# A helical minibinder against an Andreprevotia antitoxin domain protein

The binder covered a largely helical surface of its target, the antitoxin Xre/MbcA/ParS-like toxin-binding domain-containing protein from Andreprevotia. Leucine, isoleucine, alanine and methionine side chains made much of this surface hydrophobic, while histidines and charged residues offered hydrogen bonds.

Target sequence: MAHHLKILRIAQELDEQLADQPELRAELMMLAENAPHELLPWLNVVEHAESVLGDLHSAVAWFRNPESTLNGATPASLLYQPDGVELAQTILTKMQQKKRF

Starting binder, 67 residues: PPHLNIAAVFAASYLRWYEEKVREARRRGASGEELEELEEELRALRRRAERIIREAIEEYERERRRR

Predicted structure:
Amino acid sequence: MAHHLKILRIAQELDEQLADQPELRAELMMLAENAPHELLPWLNVVEHAESVLGDLHSAVAWFRNPESTLNGATPASLLYQPDGVELAQTILTKMQQKKRF
Amino acid sequence: PPHLNIAAVFAASYLRWYEEKVREARRRGASGEELEELEEELRALRRRAERIIREAIEEYERERRRR
């Protein structure tokens, strides 16, 4: 089973989209180089976002752009918070619940 | 040098982290079943990581040749 291979694909999409956000790109690069086990949960957040939003491009766009439930902060800004992964996953779960069946 | 993109750096770093995870499991005497599962996952990760790293190196070399 290749469960983690999708995670590497997500990292590629991040790299493609972050050219115009050099500070966020540098932060993720630092995690990738120095603490890959700390970056992995964030790649899982983007994977969850892909399942909610329907495609990977939109998932990375959600991660890097202002989020209304965060008063205009980006989900990426949660990298600096101890429970940031849990908060990001909660936002996604609530978005998923608001979709009609 | 493939310091060029997040995917290549993460692939190399995560592969090294996972290799150490397997070495630690061997040192603590993990079961043959646990080691087989870890090694199978390591082979899959290595294959994908090497492709990503190779592609990053090739892209870097193409950019250098344009100058």

All structures and binding changes here are computational predictions rather than experimental observations.

In the starting model, the binder's first helix laid Ile6, Val9, Phe10, Ser13, Tyr14 and Trp17 along this surface, and the backbone of Leu4, in the preceding loop, hydrogen-bonded to target Arg25. Each mutant was made from, and compared with, the best design so far, called the reference.

## 1. Trp17Asn

Binder Trp17, on the first helix, rested against target His37. Trp17Asn was expected to lower affinity, and the starting design remained the reference. Asparagine only grazed target Pro36 and His37, suggesting that a short amide could not replace the broad surface of the indole.

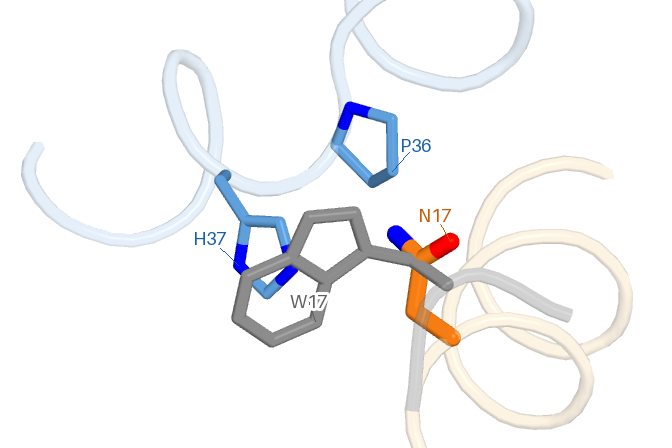
Trp17Asn near target Pro36 and His37, with the old side chain gray, the new one orange and target residues blue. Throughout, dashed lines are the polar contacts of just the one model drawn; the text follows the consensus of the predictions, so the two can differ.

## 2. Ala44Val

Binder Ala44, on the second helix, had no stable contact with the target. The Ala44Val mutant was predicted to bind more tightly and became the reference. Valine made no lasting contact either, but the binder's Ala7 backbone gained a hydrogen bond to target Asp15, and its Phe10 reached target Ala32. The benefit may have been indirect, through the seating of the helices.

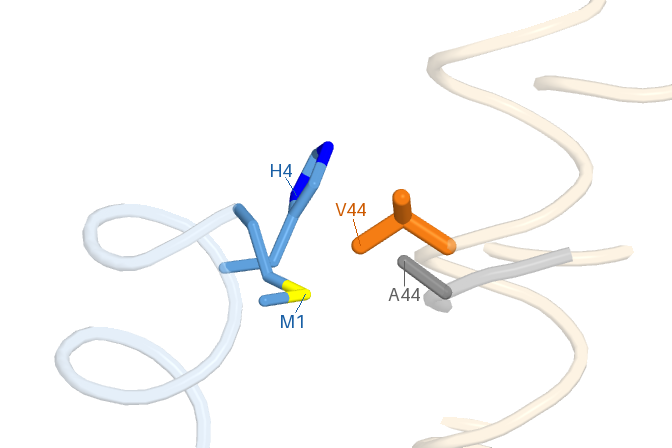
Ala44Val, shown with target Met1 and His4.

## 3. Ile6Tyr

Binder Ile6, at the start of the first helix, lay against target Asp15 and Met29, its backbone hydrogen-bonded to the aspartate. Predicted affinity for Ile6Tyr fell sharply, and the mutant was dropped. It could not be placed reliably on the target, so a poor fit of the bulky ring is only a conjecture.

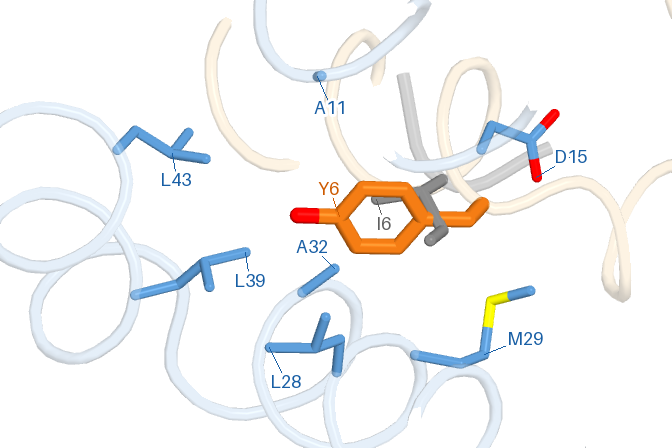
Ile6Tyr, with target residues including Asp15, Leu28 and Met29.

## 4. Ile6Val + Ala11Met

This mutant shortened binder Ile6, beside target Asp15 and Met29, and lengthened binder Ala11, which skimmed target Leu8. Modelled binding after Ile6Val + Ala11Met was greatly reduced, and neither was kept. Valine retained both neighbours but lost the backbone hydrogen bond to target Asp15, as did binder Ala7, while methionine found no steady partner. Losing those bonds probably mattered, though either substitution could have been responsible.

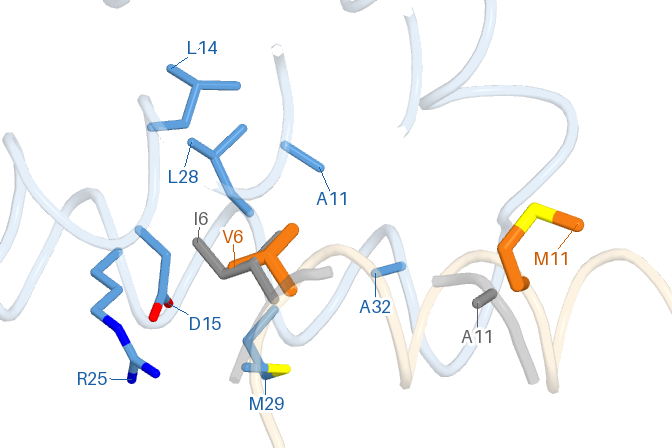
Ile6Val + Ala11Met, with target residues including Leu14, Asp15 and Met29.

## 5. Leu45Phe + Arg48Glu

On the binder's second helix, Leu45 brushed target His4, and Arg48 lay across target Leu5 and Leu8. Following Leu45Phe + Arg48Glu, the binder was predicted to hold about as tightly as the reference, which stayed. Phenylalanine met target His4 and Leu8, and glutamate kept both leucine contacts, hinting that position 48 contributed through its carbon chain more than its charge. Binder Ala7 lost its hydrogen bond to target Asp15, so gains and losses may also have cancelled.

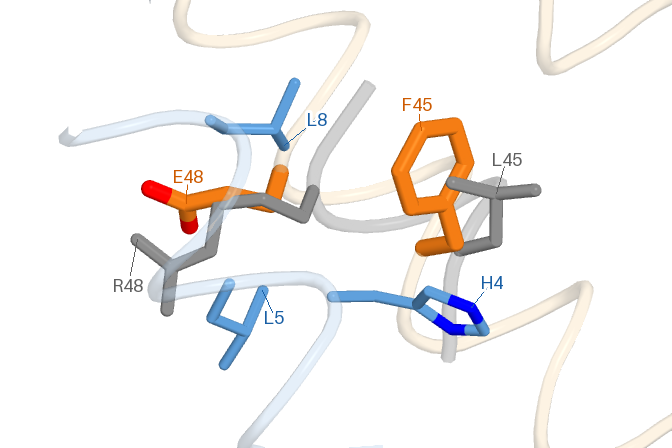
Leu45Phe + Arg48Glu beside target His4, Leu5 and Leu8.

## 6. Ala11Leu

Binder Ala11, on the first helix, made only glancing contact with target Leu8. Ala11Leu was expected to lower affinity and was set aside. The new leucine did settle against target Leu8, but binder Arg48 lost that same partner, and binder Ala7 lost its bond to target Asp15. The added bulk seemed to buy its contact at its neighbours' expense.

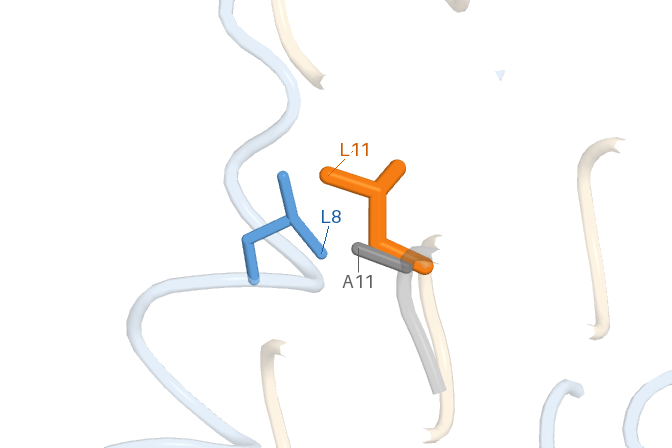
Ala11Leu next to target Leu8.

## 7. Ala11Ser

The same binder alanine, at the edge of target Leu8, next became serine. In the model, Ala11Ser was probably indistinguishable from the reference, and alanine stayed. Serine had no persistent target contact, and binder Ala7 kept its hydrogen bond. Small size appeared to matter more here than hydrophobicity.

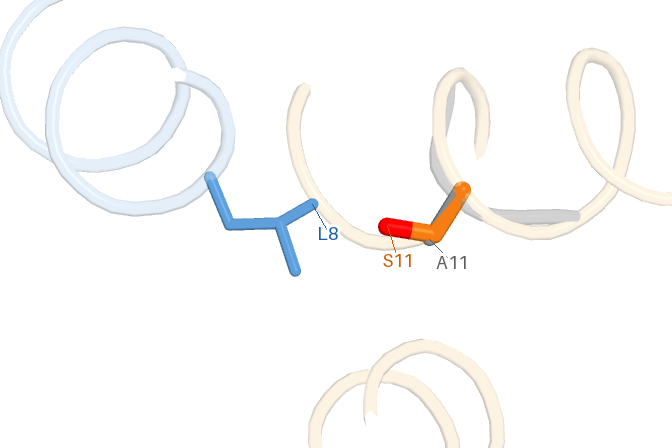
Ala11Ser, shown with target Leu8.

## 8. Phe10Met + Arg48Pro

Binder Phe10 sat among target Ile7, Leu8, Ala32, Pro36, Leu39 and Leu43, while binder Arg48 covered target Leu5 and Leu8. Predicted affinity for Phe10Met + Arg48Pro went down, and both were discarded. Methionine touched target Ala11, Ala32, Leu39 and Leu43, and proline kept only target Leu5. Lacking a backbone amide hydrogen, proline may have disturbed the second helix, but its effect could not be separated from methionine's.

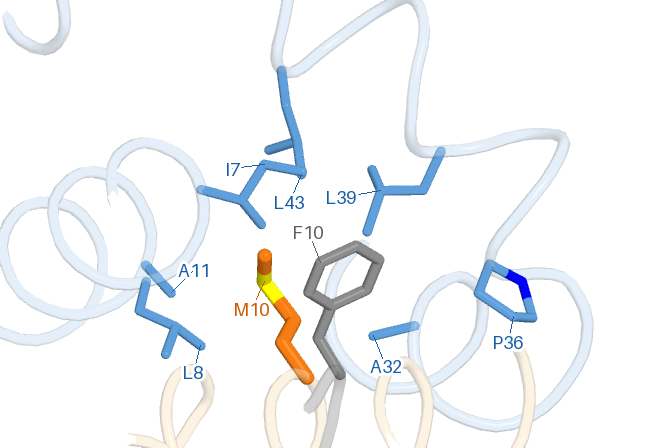
Phe10Met among target Ile7, Leu8, Ala11, Ala32, Pro36, Leu39 and Leu43.

## 9. Glu41Arg

Binder Glu41 hydrogen-bonded to target His4 from the second helix. Computed binding after Glu41Arg was reduced, so glutamate stayed. Arginine lost the bond and found no other stable contact. A carboxylate can accept a hydrogen bond from histidine whereas arginine's side chain is a donor, which plausibly explained the loss.

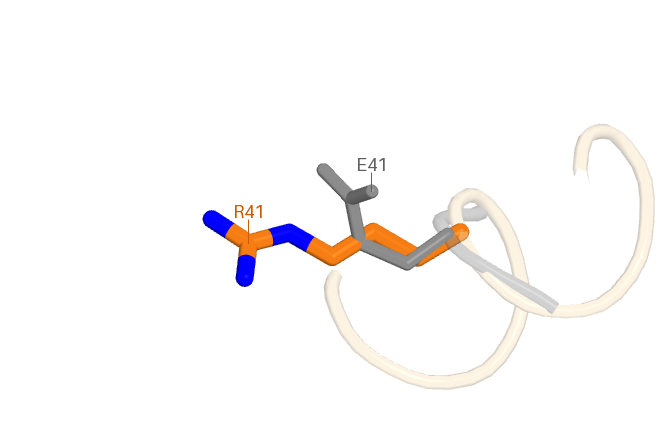
Glu41Arg, with the old binder laid onto the new pose and no target residue close enough to draw.

## 10. Ile6Leu

Binder Ile6 still contacted target Asp15 and Met29. Following Ile6Leu, the binder was predicted to bind more tightly, and this became the reference. Leucine kept those contacts and its backbone hydrogen bond, and also reached target Leu14 and Leu28. Elsewhere, binder Tyr14 gained a hydrogen bond to target His4, while binder Ala7 lost its bond to target Asp15. Moving the branch one carbon outward probably let the same volume fit this hydrophobic patch better.

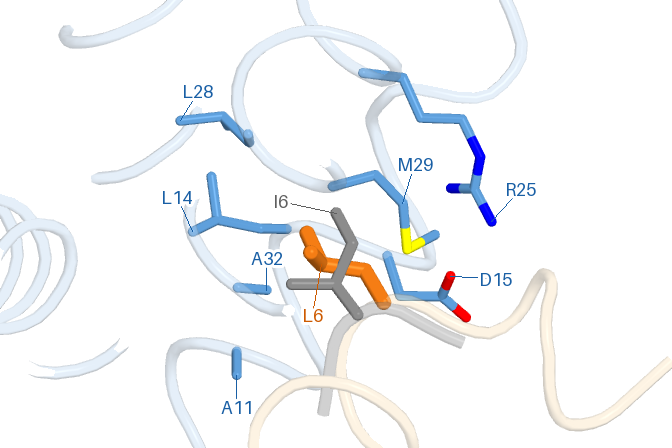
Ile6Leu, with target residues including Leu14, Asp15, Leu28 and Met29.

## 11. Ala11Glu

Binder Ala11 remained just within reach of target Leu8. Ala11Glu was expected to lower affinity and was not kept. Glutamate only brushed target Ile7, and the pose shifted, with binder Ala7 leaving target Ala11 and Gln12. As with leucine, a larger side chain seemed unwelcome, and charge beside nonpolar residues may have added a cost.

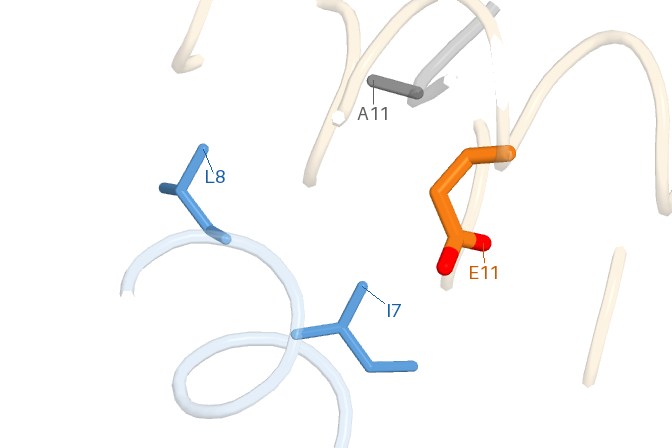
Ala11Glu near target Ile7 and Leu8.

## 12. Val9His

Binder Val9, on the first helix, nestled against target Met29, Ala32 and Glu33. Val9His was modelled as far looser than the reference and was rejected. Histidine kept the same neighbours, but binder Leu4 lost its backbone bond to target Arg25, and binder Leu45 left target His4. The larger, polar ring may have altered the binder's seating.

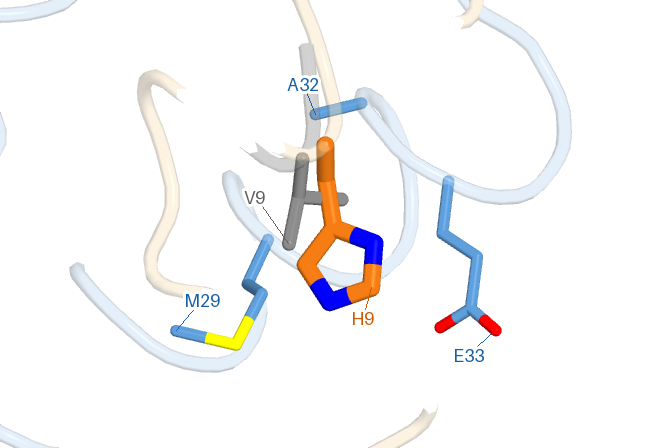
Val9His against target Met29, Ala32 and Glu33.

## 13. Tyr18Phe

Binder Tyr18, farther along the first helix, leaned on target His4. Predicted affinity for Tyr18Phe went up, and the substitution was carried forward. Phenylalanine kept that contact and no others changed, so the contacts did not explain the gain. Possibly the hydroxyl had been costly to shield from water.

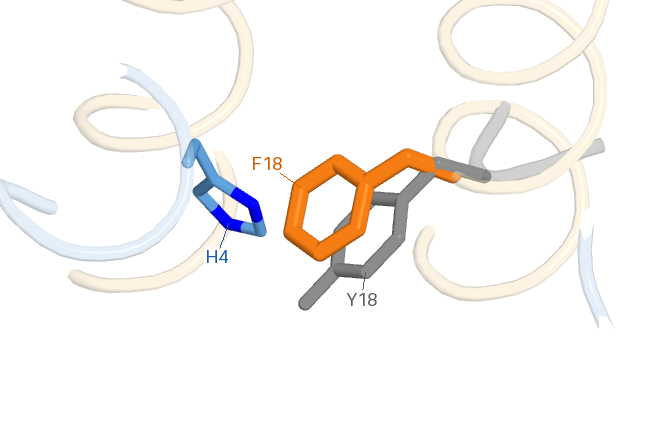
Tyr18Phe beside target His4.

## 14. Leu4Asn + Ser13Ala

Binder Leu4 bonded through its backbone to target Arg25, while binder Ser13 hydrogen-bonded to the backbone of target Ala32 and touched target Pro36. Modelled binding after Leu4Asn + Ser13Ala was reduced, leaving the reference unchanged. Asparagine preserved the loop's bond, and alanine kept the proline contact but lost serine's hydrogen bond. That loss was a candidate explanation, although this pair did not isolate it.

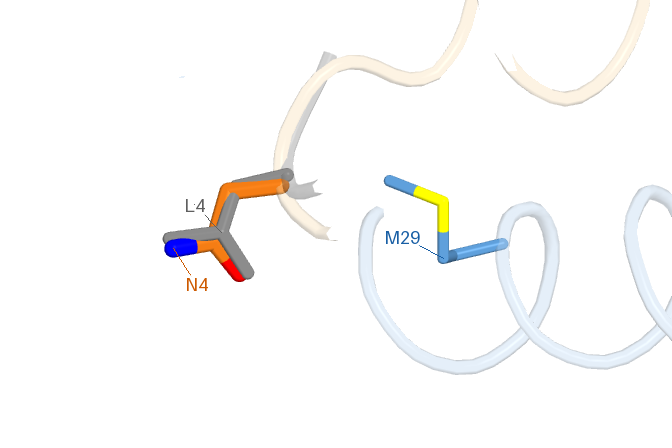
Leu4Asn, shown with target Met29.

## 15. Val9His

Binder Val9, still against target Met29, Ala32 and Glu33, became histidine again, now alongside binder Phe18. Following Val9His, the binder was predicted to bind much less tightly, and valine stayed. This time histidine lost target Ala32, and the bond from binder Leu4 to target Arg25 again disappeared. The repeat strengthened the inference that this site suits a compact, nonpolar side chain.

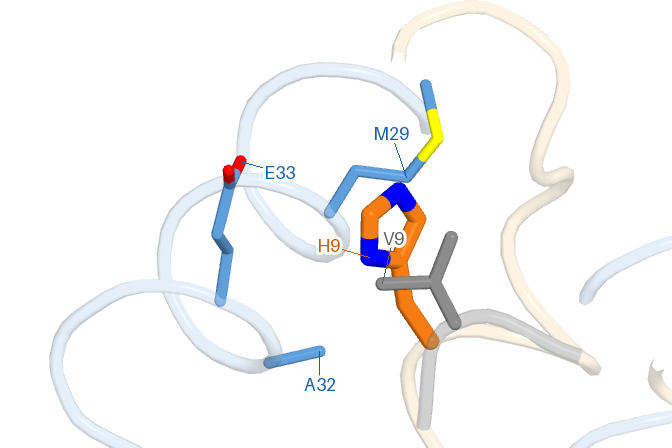
Val9His with target Met29, Ala32 and Glu33.

## 16. Tyr14Asn

Binder Tyr14 spanned target His4 and Leu40, hydrogen-bonding to the histidine. Tyr14Asn was expected to lower affinity severely and was dropped. No trustworthy arrangement of the complex emerged, so its contacts were unknown. Asparagine was presumably too short to bridge the two target helices as the ring had.

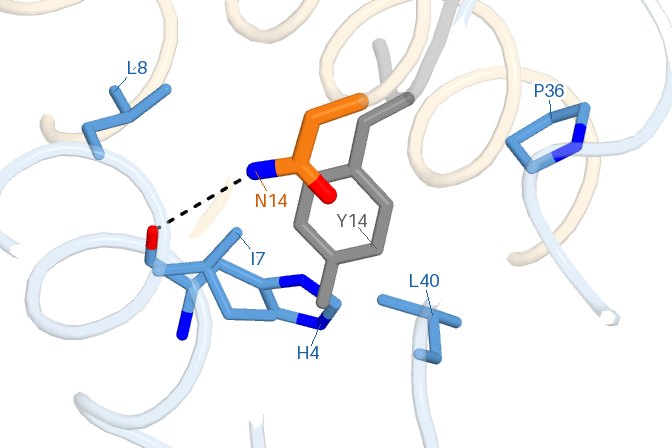
Tyr14Asn, shown with target His4, Ile7, Leu8, Pro36 and Leu40.

## 17. Asn5Ser + Phe10Ile

Binder Asn5, in the loop, only skirted target Asp15, Arg25 and Met29, while binder Phe10 occupied the hydrophobic patch around target Leu39. Asn5Ser + Phe10Ile was predicted to be tighter than the reference, and both were adopted. Serine hydrogen-bonded to target Asp15, whose backbone partner switched from binder Leu6 to Ala7. Isoleucine contacted just target Ala11 and Leu39. Better hydrogen bonding at the helix's start, a more comfortable hydrophobic fit, or both could have been responsible.

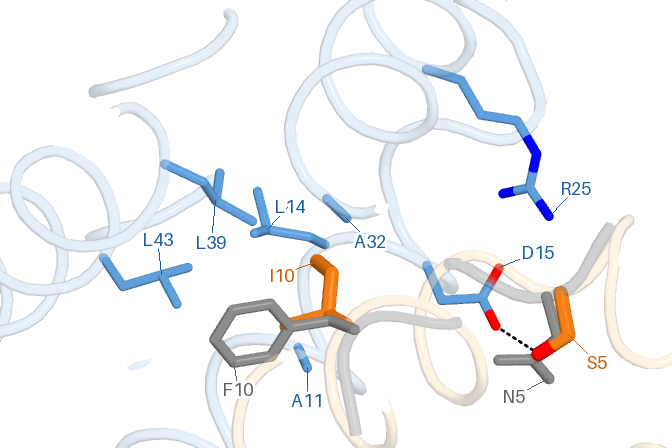
Asn5Ser + Phe10Ile, with target residues including Ala11, Asp15 and Leu39.

## 18. Ser13Ala

Binder Ser13 now lay against target Ala32, still bonded to its backbone. Predicted affinity for Ser13Ala stayed about the same, and serine was retained. Alanine scarcely reached target Ala32 and Pro36, and binder Leu4 lost its bond to target Arg25. Serine's hydrogen bond thus seemed dispensable, perhaps offset by alanine's preference for helices. This cast suspicion on Leu4Asn in mutant 14, although the background differed.

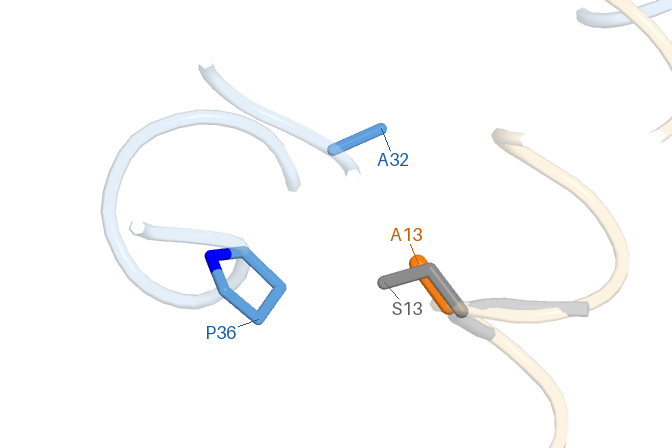
Ser13Ala near target Ala32 and Pro36.

## 19. His3Phe

Binder His3, in the loop, lightly touched target Met29 and Glu33. Computed binding after His3Phe was essentially unchanged, and the reference stood. Phenylalanine found no steady partner, consistent with a peripheral position. The bond from binder Leu4 to target Arg25 again vanished without apparent cost, so its loss alone probably did not explain Val9His.

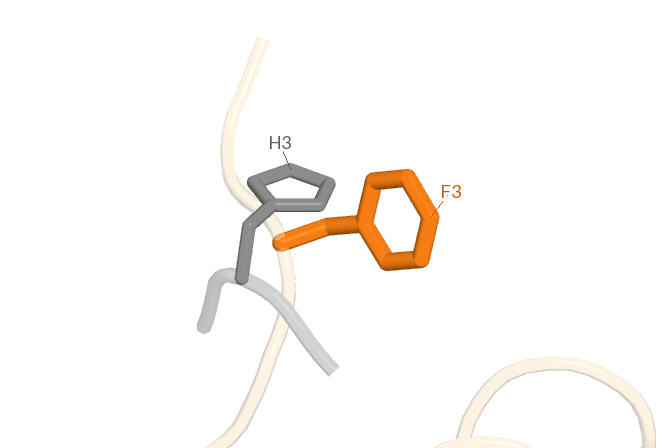
His3Phe, with no target residue near enough to draw.

## The resulting design and what this target wants

The best design was mutant 17, carrying Asn5Ser + Ile6Leu + Phe10Ile + Tyr18Phe + Ala44Val. It was predicted to bind far better than the starting design, with a confidently modelled interface.

Final binder: PPHLSLAAVIAASYLRWFEEKVREARRRGASGEELEELEEELRVLRRRAERIIREAIEEYERERRRR

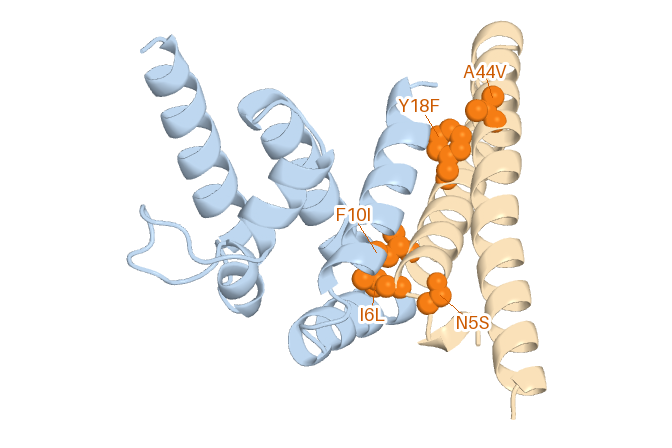
The final complex, with the target pale blue, the binder pale orange and side chains that differ from the start as orange spheres.

The predictions favor a first helix that presents aliphatic side chains at binder positions 6, 9 and 10: leucine reaching target Leu14, Leu28 and Met29, valine against target Met29, Ala32 and Glu33, and isoleucine against target Ala11 and Leu39. That isoleucine was favored together with binder Ser5, which joined the Ala7 backbone in hydrogen-bonding to target Asp15.

Farther along, they favor aromatic binder residues: Tyr14 spanning target His4, Ile7 and Leu40, Trp17 on target Leu40, and Phe18 on target His4. From the binder's second helix, Glu41 supplied a hydrogen bond to that same histidine, while Val44, Leu45, Arg48 and Ile52 together covered target Leu5 and Leu8.

Binder positions 3 and 13 tolerated the single substitutions tried, and position 11 did best when small. The predictions argue against tyrosine at binder position 6, histidine at 9, leucine or glutamate at 11, asparagine in place of the rings at 14 and 17, and arginine at 41.